The target is a TNase-like domain-containing protein from Bacillaceae, a member of the fold family named for staphylococcal thermonuclease. The site is a mostly helical surface bordered by loops, where charged and polar side chains mix with nonpolar ones.

The target sequence: MKLTGATETGRIPARLVETIDGDTIKVMVMGKIETVRYLLIDTPESKKPGLCIQPYAREAAIRNENLVKGGPLSLEFEQGNTKDSYGRLLAYVYVDGQSVQEKLLLEGLARVAYIINQPYKYLLEYQSDERMAKEDKRKIWSRPGYVTSRGFNGCGM

The starting binder, a nanobody (VHH): EVQLVESGGGVVQPGGSLRLSCAASGFTFSNYKMYWYRQAAGIERELIAYIGYFGDTEYVDSVKGRFTISRDNSENTMYLQMNSLRAEDTGLYYCARTEPGYLVMGYGPSDIQHWGQGTLVTVSS

This is the structural model for those sequences.
């Protein structure tokens, strides 16, 4: 789908329909209900059938929900990176002008991931946020060996 | 209170160099990403350079290779070394800091909460 000029130059208002997990929500945007997968981040998984609950998965989901319910929601797209193979919108997500991805990264509830089709406008800022959380051993980074280049290694209690 | 004070501006011939400083106070400097902006007469402030918490950097294309941003967290100071200056580099130069949660690399200055007063750079023969 080709986005209009407004999506190339700005943030598009969206209305929250529901939260799915720490990096995925469902919204009403441009007259459609869409599932939004947050660009460039990955949070621990919970509630997938056949998979264990990863440490901090519930915390990431709760924090995401609190953020996205806390004010006006908007989306920003990266040209060439607007949908994944499952048909989900790939977007930068903002609440009251503040980046949800940046907050989750800084709080140690997400890792930078899925760097596939560069360039990405905010990649450098996100990587800096992630490193701050990592060096300070926040949450996911407090567990040795838990965060890997492929995801999250292990199951919680 | 957050304070950002730029210095080092002046008049220089094309091809010359200047080093700008931004002295920061009122916050834990090392916990913040920092930015340089410039403003030519009659136009909106434009992003020049970014430096992250650990010295990771990025530049707009028009200054890449000529300008170097750096920081000294022990002195609470950010720098901009400007080499091979051109007439189009003339303007007011501002250091800037965001609040957590604001991203500015893809958009203009509206997401910046804290600005210095600016230091004037004039490149003329």
């Amino acid at each position: 789908m080709k986005l209009t000029g407004a999506t190339e130059t700005g943030r598009i208002p969206a209305r929250l329909v529901e939260t799915i997990d720490g990096d995925t929500i469902k919204v009403m945007v441009m007259g459609k209900i869409e599932t939004v997968r947050y660009l460039l981040i990955d949070t621990p998984e919970s509630k997938k059938p056949g998979l264990c609950i990863q440490p901090y998965a519930r915390e990431a989901a709760i924090r995401n929900e609190n953020l996205v319910k806390g004010g006006p929601l908007s989306l920003e797209f990266e040209q060439g990176n607007t949908k994944d193979s499952y048909g989900r919108l790939l977007a930068y997500v903002y609440v009251d002008g503040q980046s949800v991805q940046e907050k989750l990264l800084l709080e140690g509830l997400a890792r930078v991931a899925y760097i596939i089709n560069q360039p990405y406008k905010y990649l450098l800022e996100y990587q800096s946020d992630e490193r701050m959380a990592k060096e300070d051993k926040r949450k996911i980074w407090s567990r040795p060996g838990y965060v890997t280049s492929r995801g999250f290694n292990g199951c919680g209690m | 209170e957050v304070q950002l004070v730029e210095s080092g501006g002046g008049v220089v011939q094309p091809g010359g160099s200047l080093r700008l400083s931004c002295a920061a106070s009122g916050f834990t400097f090392s916990n913040y990403k920092m930015y340089w902006y410039r403003q030519a007469a009659g136009i909106e402030r434009e992003l020049i350079a970014y430096i992250g918490y650990f010295g990771d950097t990025e530049y707009v294309d028009s200054v890449k290779g000529r300008f170097t941003i750096s920081r000294d967290n022990s002195e609470n100071t950010m720098y901009l070394q400007m080499n091979s200056l051109r007439a189009e580099d003339t303007g007011l130069y501002y250091c800037a800091r965001t609040e957590p949660g604001y991203l500015v690399m893809g958009y203009g200055p509206s997401d910046i909460q804290h600005w210095g007063q600016g230091t004037l750079v004039t490149v003329s023969s």

Numbering runs sequentially along each chain, with no antibody scheme. In the starting model, Lys33 of the binder's CDR1 loop forms salt bridges with the target's Glu102, Glu125 and Asp129. CDR2 lies along the target helix running through Ser128 and Met132, while CDR3 reaches from the target's Gln98 across to its Tyr122.

The structures and binding effects here are all computed predictions, and none has been measured. Each trial makes one substitution in the best design so far, called the template, and is compared with it.

For the first variant, Tyr53Arg in CDR2, the predicted strength of binding shrinks sharply. The tyrosine rests against the target's Leu106, Ser128, Asp129 and Met132, and hydrogen bonds to Asp129 and, through the backbone, to Ser128. With arginine, no reliable complex emerges. A positive charge might seem a natural partner for aspartate, but it probably cannot replace a ring lying against leucine and methionine.

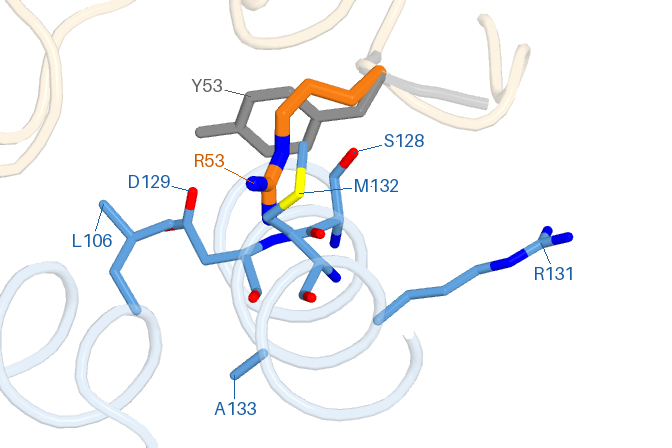
Tyr53Arg is laid onto the template's pose, with the old side chain gray, the new one orange and target residues, including Leu106, Asp129 and Met132, blue. These views use one predicted model apiece and draw its polar contacts as dashes; the description keeps to bonds found in a majority of the models.

The complex bearing Gly106Gln, in CDR3, is likely looser than the template's. Glycine only grazes the target's Lys121 and Tyr122, and the glutamine variant cannot be placed with confidence. With so little contact to lose, the cost may come from crowding or from a loop shape that needs glycine's flexibility.

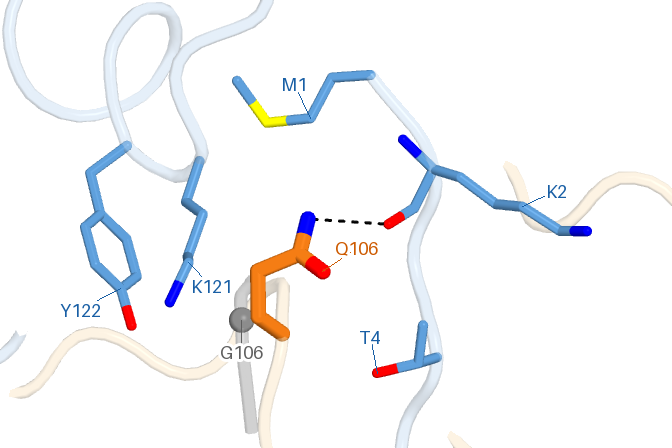
Gly106Gln is shown with target residues including Lys121 and Tyr122.

Introducing Gly101Ala in CDR3 is expected to lower binding greatly. This glycine's backbone hydrogen bonds to the backbone of the target's Ser99, and also to its Glu102. Alanine leaves the binder's position uncertain. Backbones must come close to pair like this, so even a methyl group may get in the way.

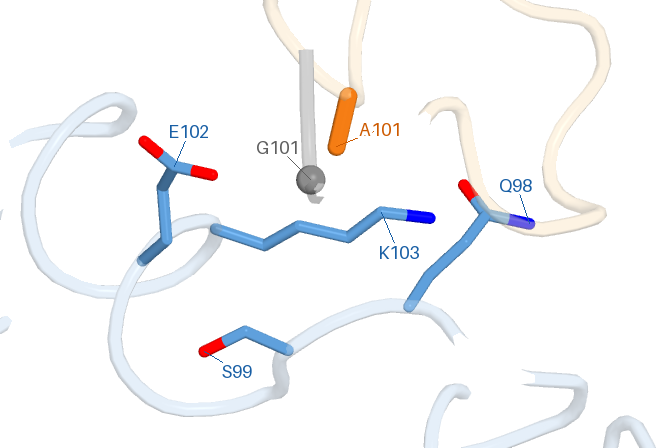
Gly101Ala is laid onto the template's pose beside the target's Gln98, Ser99, Glu102 and Lys103.

Set Leu103Phe against the template, and the predicted advantage goes to the template by a wide margin. This CDR3 leucine nestles among the target's Ser99, Glu102, Tyr122, Glu125 and Tyr126, whereas phenylalanine yields no convincing arrangement. Both are hydrophobic, which suggests that the larger, rigid ring is a poor match for the space.

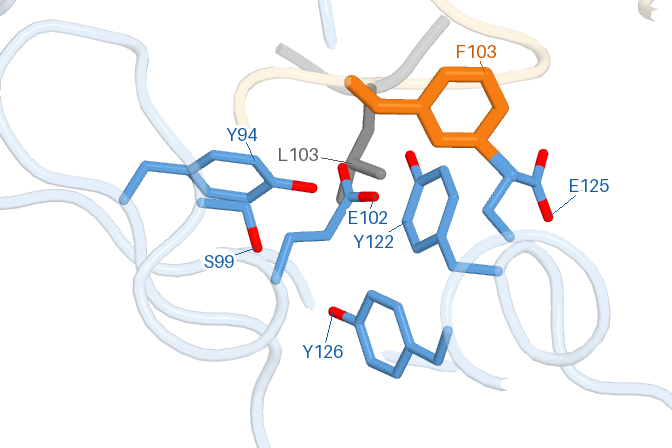
Leu103Phe appears among the target's Tyr94, Ser99, Glu102, Tyr122, Glu125 and Tyr126.

Versus the template, Phe54Asp in CDR2 is predicted to bind far worse. Phenylalanine lies against the target's Arg131, Met132 and Glu135, and the aspartate variant has no dependable placement. Arginine and glutamate have nonpolar stems beneath their charged tips, and together with methionine these probably make a surface better suited to a ring than to a short acid.

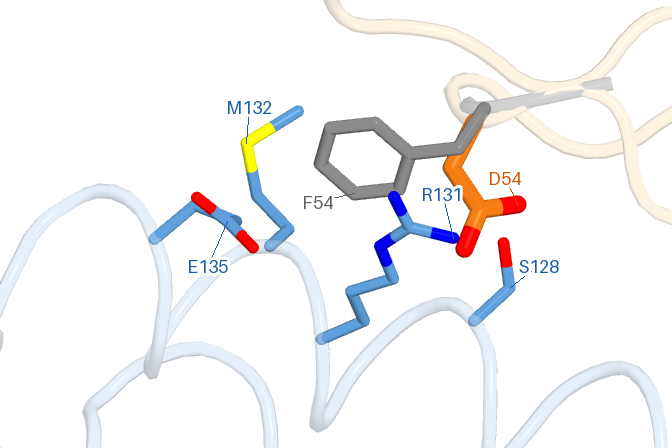
Phe54Asp is laid onto the template's pose next to the target's Ser128, Arg131, Met132 and Glu135.

Predicted binding with Thr57Val holds about steady. At this CDR2 position, threonine and the similarly shaped valine both just brush the target's Leu124, so the hydroxyl seems to matter little. The starting design remains the template.

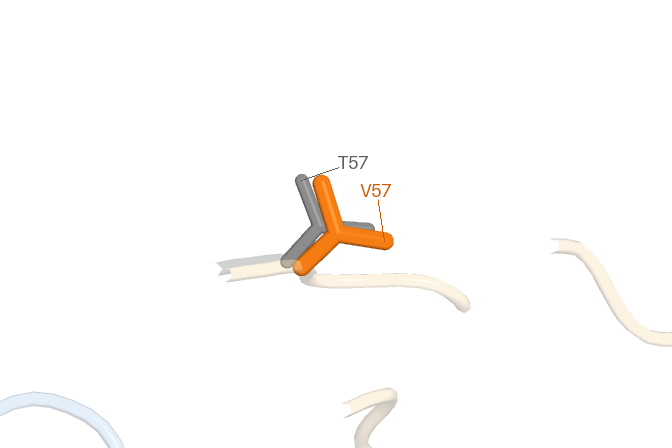
Thr57Val is shown with no target residue close enough to be drawn.

For the Gly52Ala variant, also in CDR2, the computed strength of binding shrinks. Glycine makes only glancing contact with the target's Ser128, and with alanine the model of the complex becomes uncertain. That faint contact does not explain the loss.

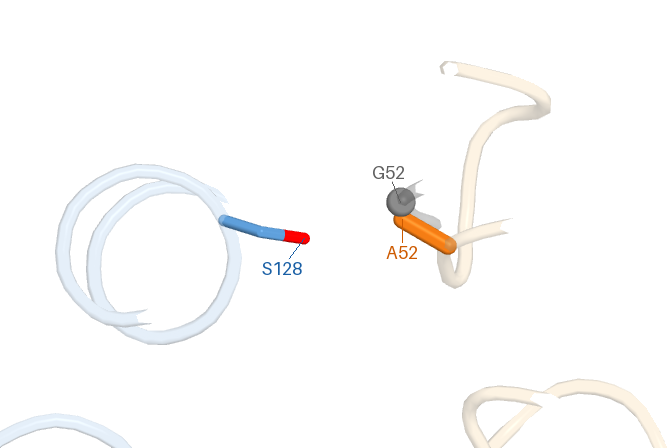
Gly52Ala is shown beside the target's Ser128.

The complex bearing Gly52Leu is likely tighter than the template's. Where glycine hardly reached the target, leucine presses against its Leu124, Glu125 and Ser128, and the binder shifts. The binder's Leu103 now meets the target's Tyr94, its Val104 the target's Glu125, and its Met105 the target's Tyr122. In exchange, the binder's Lys33 loses its salt bridge to the target's Asp129, and the binder's Tyr35 and Tyr50 give up their hydrogen bond and packing, respectively, with the target's Glu125.

Perhaps any side chain here disturbs the original fit, and leucine, unlike alanine, reaches far enough to support a new one. Gly52Leu joins the template.

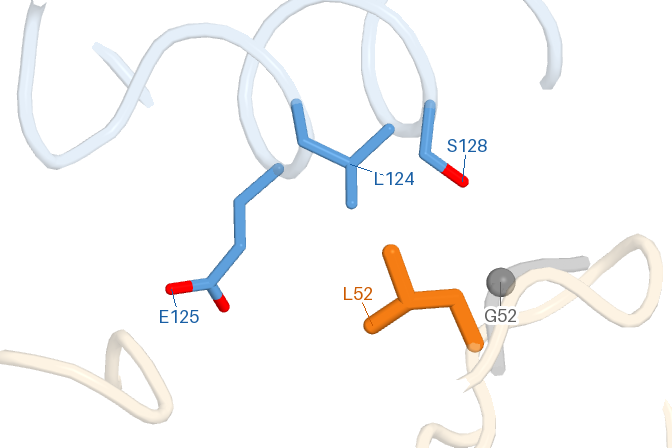
Gly52Leu is shown with the target's Leu124, Glu125 and Ser128.

Introducing Val104Ser in CDR3 is expected to raise binding. Valine leans on the target's Glu125 and makes a backbone hydrogen bond to it. Serine keeps that bond and adds one from its hydroxyl, plausibly a better neighbor for a carboxylate than valine's methyl groups. The binder's Lys33 also gains packing against that glutamate, although its Met105 eases off the target's Tyr122 and its Gly106 loses a backbone hydrogen bond to the target's Arg11. Val104Ser is carried forward.

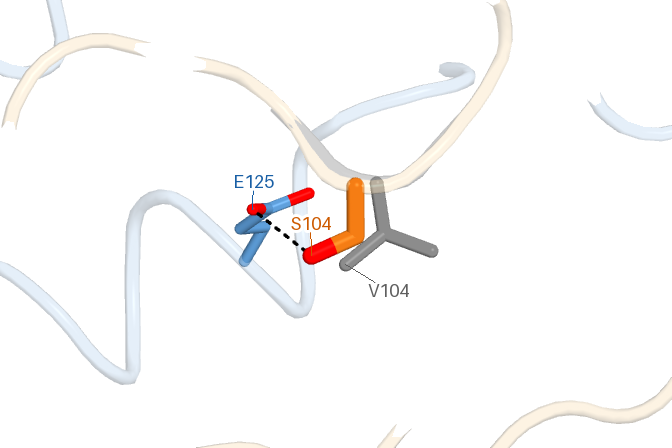
Val104Ser is shown next to the target's Glu125.

Between Leu103Val and this updated template, the predicted advantage lies heavily with the template. Leucine contacts the target's Tyr94, Ser99, Glu102, Tyr122, Glu125 and Tyr126, but valine keeps no consistent contact. The binder shifts, and its Ser104 loses its hydrogen bonds to the target's Glu125. With valine apparently too short and phenylalanine too bulky, this pocket seems to select for shape.

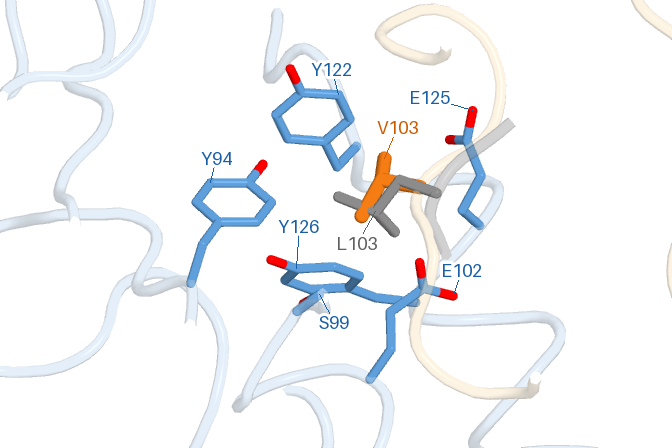
Leu103Val appears among the target's Tyr94, Ser99, Glu102, Tyr122, Glu125 and Tyr126.

Versus the template, Met105Thr in CDR3 is modelled to bind worse. Methionine skims the target's Lys121, Tyr122 and Glu125, while threonine skims only Tyr122 and Glu125. Shorter reach may be the cause, though such light contacts are thin evidence.

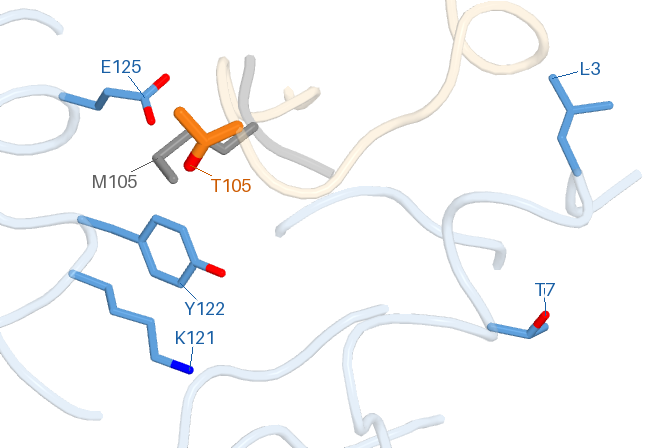
Met105Thr is shown with target residues including Lys121, Tyr122 and Glu125.

Predicted binding with Phe54Leu worsens greatly. The template's ring still covers the target's Arg131, Met132 and Glu135, and the leucine variant finds no trustworthy fit. Since leucine and aspartate both fare badly, nonpolar character alone seems insufficient, and the broad, flat face of the ring probably matters.

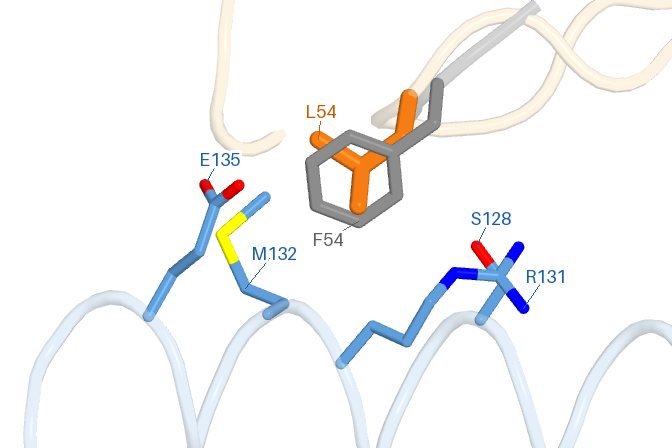
Phe54Leu is shown beside the target's Ser128, Arg131, Met132 and Glu135.

For the Met105Ser variant, the expected strength of binding shrinks. Serine trades methionine's light touches for a hydrogen bond to the target's Glu125, while the binder's Lys33 loses its packing against that residue. A new hydrogen bond need not be a net gain, and as with threonine, the long nonpolar side chain may be missed.

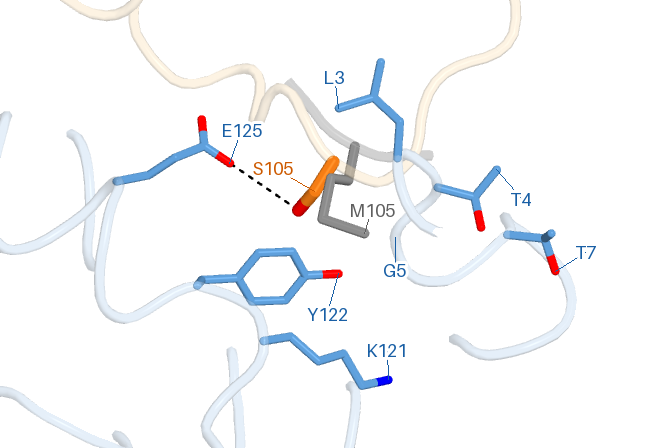
Met105Ser appears with target residues including Thr7, Lys121, Tyr122 and Glu125.

The complex bearing Pro100Trp, in CDR3, is likely much looser than the template's. Proline sits lightly against the target's Gln98, Glu102, Lys103 and Leu106, whereas tryptophan only grazes Leu106 and Glu107, and the binder moves. Its Lys33 regains the salt bridge to the target's Asp129, its Tyr50 hydrogen bonds to the target's Glu125, and its Tyr102 meets the target's Lys103. However, Lys33 loses both packing and salt bridge with Glu125, and the binder's Tyr53 comes off the target's Leu106. Compact, rigid proline may serve mainly to hold the loop in shape.

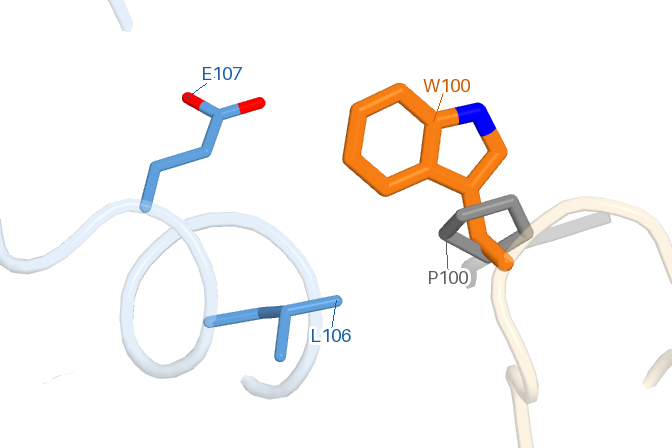
Pro100Trp is shown with the target's Leu106 and Glu107.

Introducing Tyr107Leu in CDR3 is predicted to raise binding. Neither side chain makes lasting contact with the target, but in the variant the binder's Met105 settles against the target's Lys121 and Tyr122. The benefit is therefore probably indirect, through the way the loop presents that methionine. Tyr107Leu enters the template.

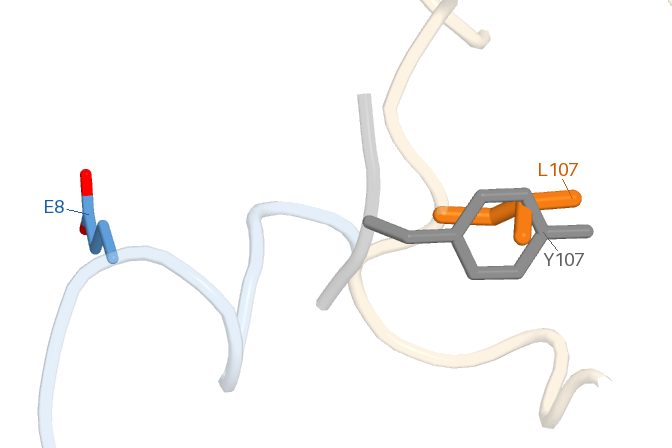
Tyr107Leu is shown with the target's Glu8.

Comparing Tyr102Glu with the new template gives the template a large predicted advantage. This CDR3 tyrosine rests on the target's Gln98, and glutamate keeps that contact and adds a hydrogen bond. The binder also gains a salt bridge from its Lys33 to the target's Asp129 and a backbone hydrogen bond from its Leu103 to the target's Glu102. Yet its Gly101 loses the backbone pairing with the target's Ser99. That loss, the missing ring and an added negative charge near the target's Asp96 and Glu102 may together outweigh the gains.

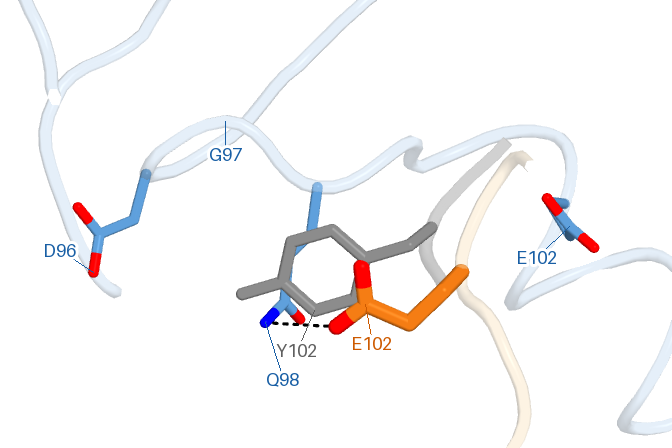
Tyr102Glu is shown near the target's Asp96, Gly97, Gln98 and Glu102.

Versus the template, Tyr102Asn is computed to bind worse. Tyrosine's packing gives way to faint contacts with the target's Gly97, Gln98, Glu102 and Glu125. Neutral asparagine costs less than glutamate, which fits the idea that losing the ring hurts and adding an acid hurts further. Tyrosine stays.

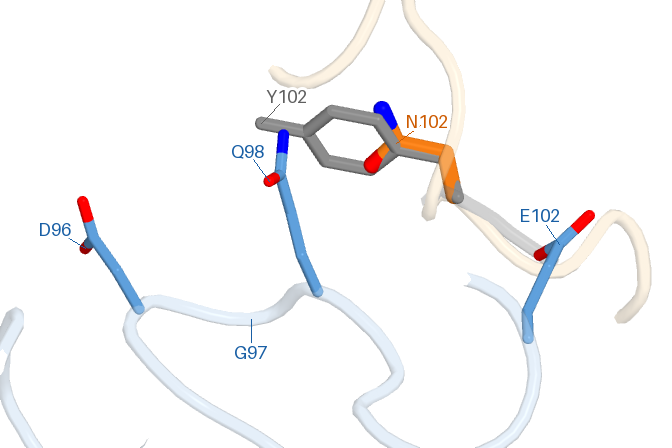
Tyr102Asn appears beside the target's Asp96, Gly97, Gln98 and Glu102.

The best design overall combines Gly52Leu, Val104Ser and Tyr107Leu. It is predicted to bind far better than the starting nanobody, and its interface is modelled with confidence.

Its sequence: EVQLVESGGGVVQPGGSLRLSCAASGFTFSNYKMYWYRQAAGIERELIAYILYFGDTEYVDSVKGRFTISRDNSENTMYLQMNSLRAEDTGLYYCARTEPGYLSMGLGPSDIQHWGQGTLVTVSS

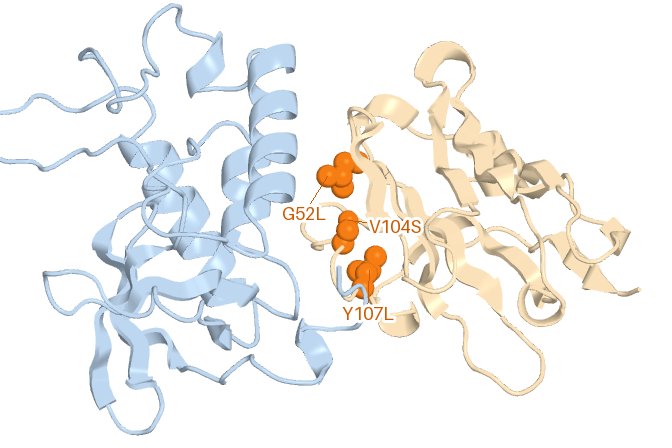
The whole final complex shows the target in pale blue and the binder in pale orange, with side chains that differ from the start as orange spheres.

Against this target, the predictions favor well-shaped nonpolar side chains along the helices, with polar partners for the acids. In CDR2, that means leucine at 52 against the target's Glu125 and Ser128, tyrosine at 53 between its Leu106, Asp129 and Met132, and phenylalanine at 54 over its Arg131, Met132 and Glu135. In CDR1, the binder's Lys33, never itself varied, keeps its salt bridges to the target's Glu102 and Glu125.

In CDR3, they favor proline at 100, glycine at 101 for backbone pairing with the target's Ser99, tyrosine at 102 on its Gln98, and leucine at 103 in its tyrosine-lined pocket. Serine at 104 offers the target's Glu125 a hydroxyl, and methionine at 105 reaches its Lys121 and Tyr122. Glycine at 106 and leucine at 107 appear to help indirectly.

The predictions argue against replacing the binder's rings at 53, 54 and 102 with charged or smaller residues, resizing its Leu103, shortening its Met105, or adding bulk at 100, 101 or 106. At position 52, they disfavor stopping at alanine, and prefer a side chain long enough to rest against the target's helix.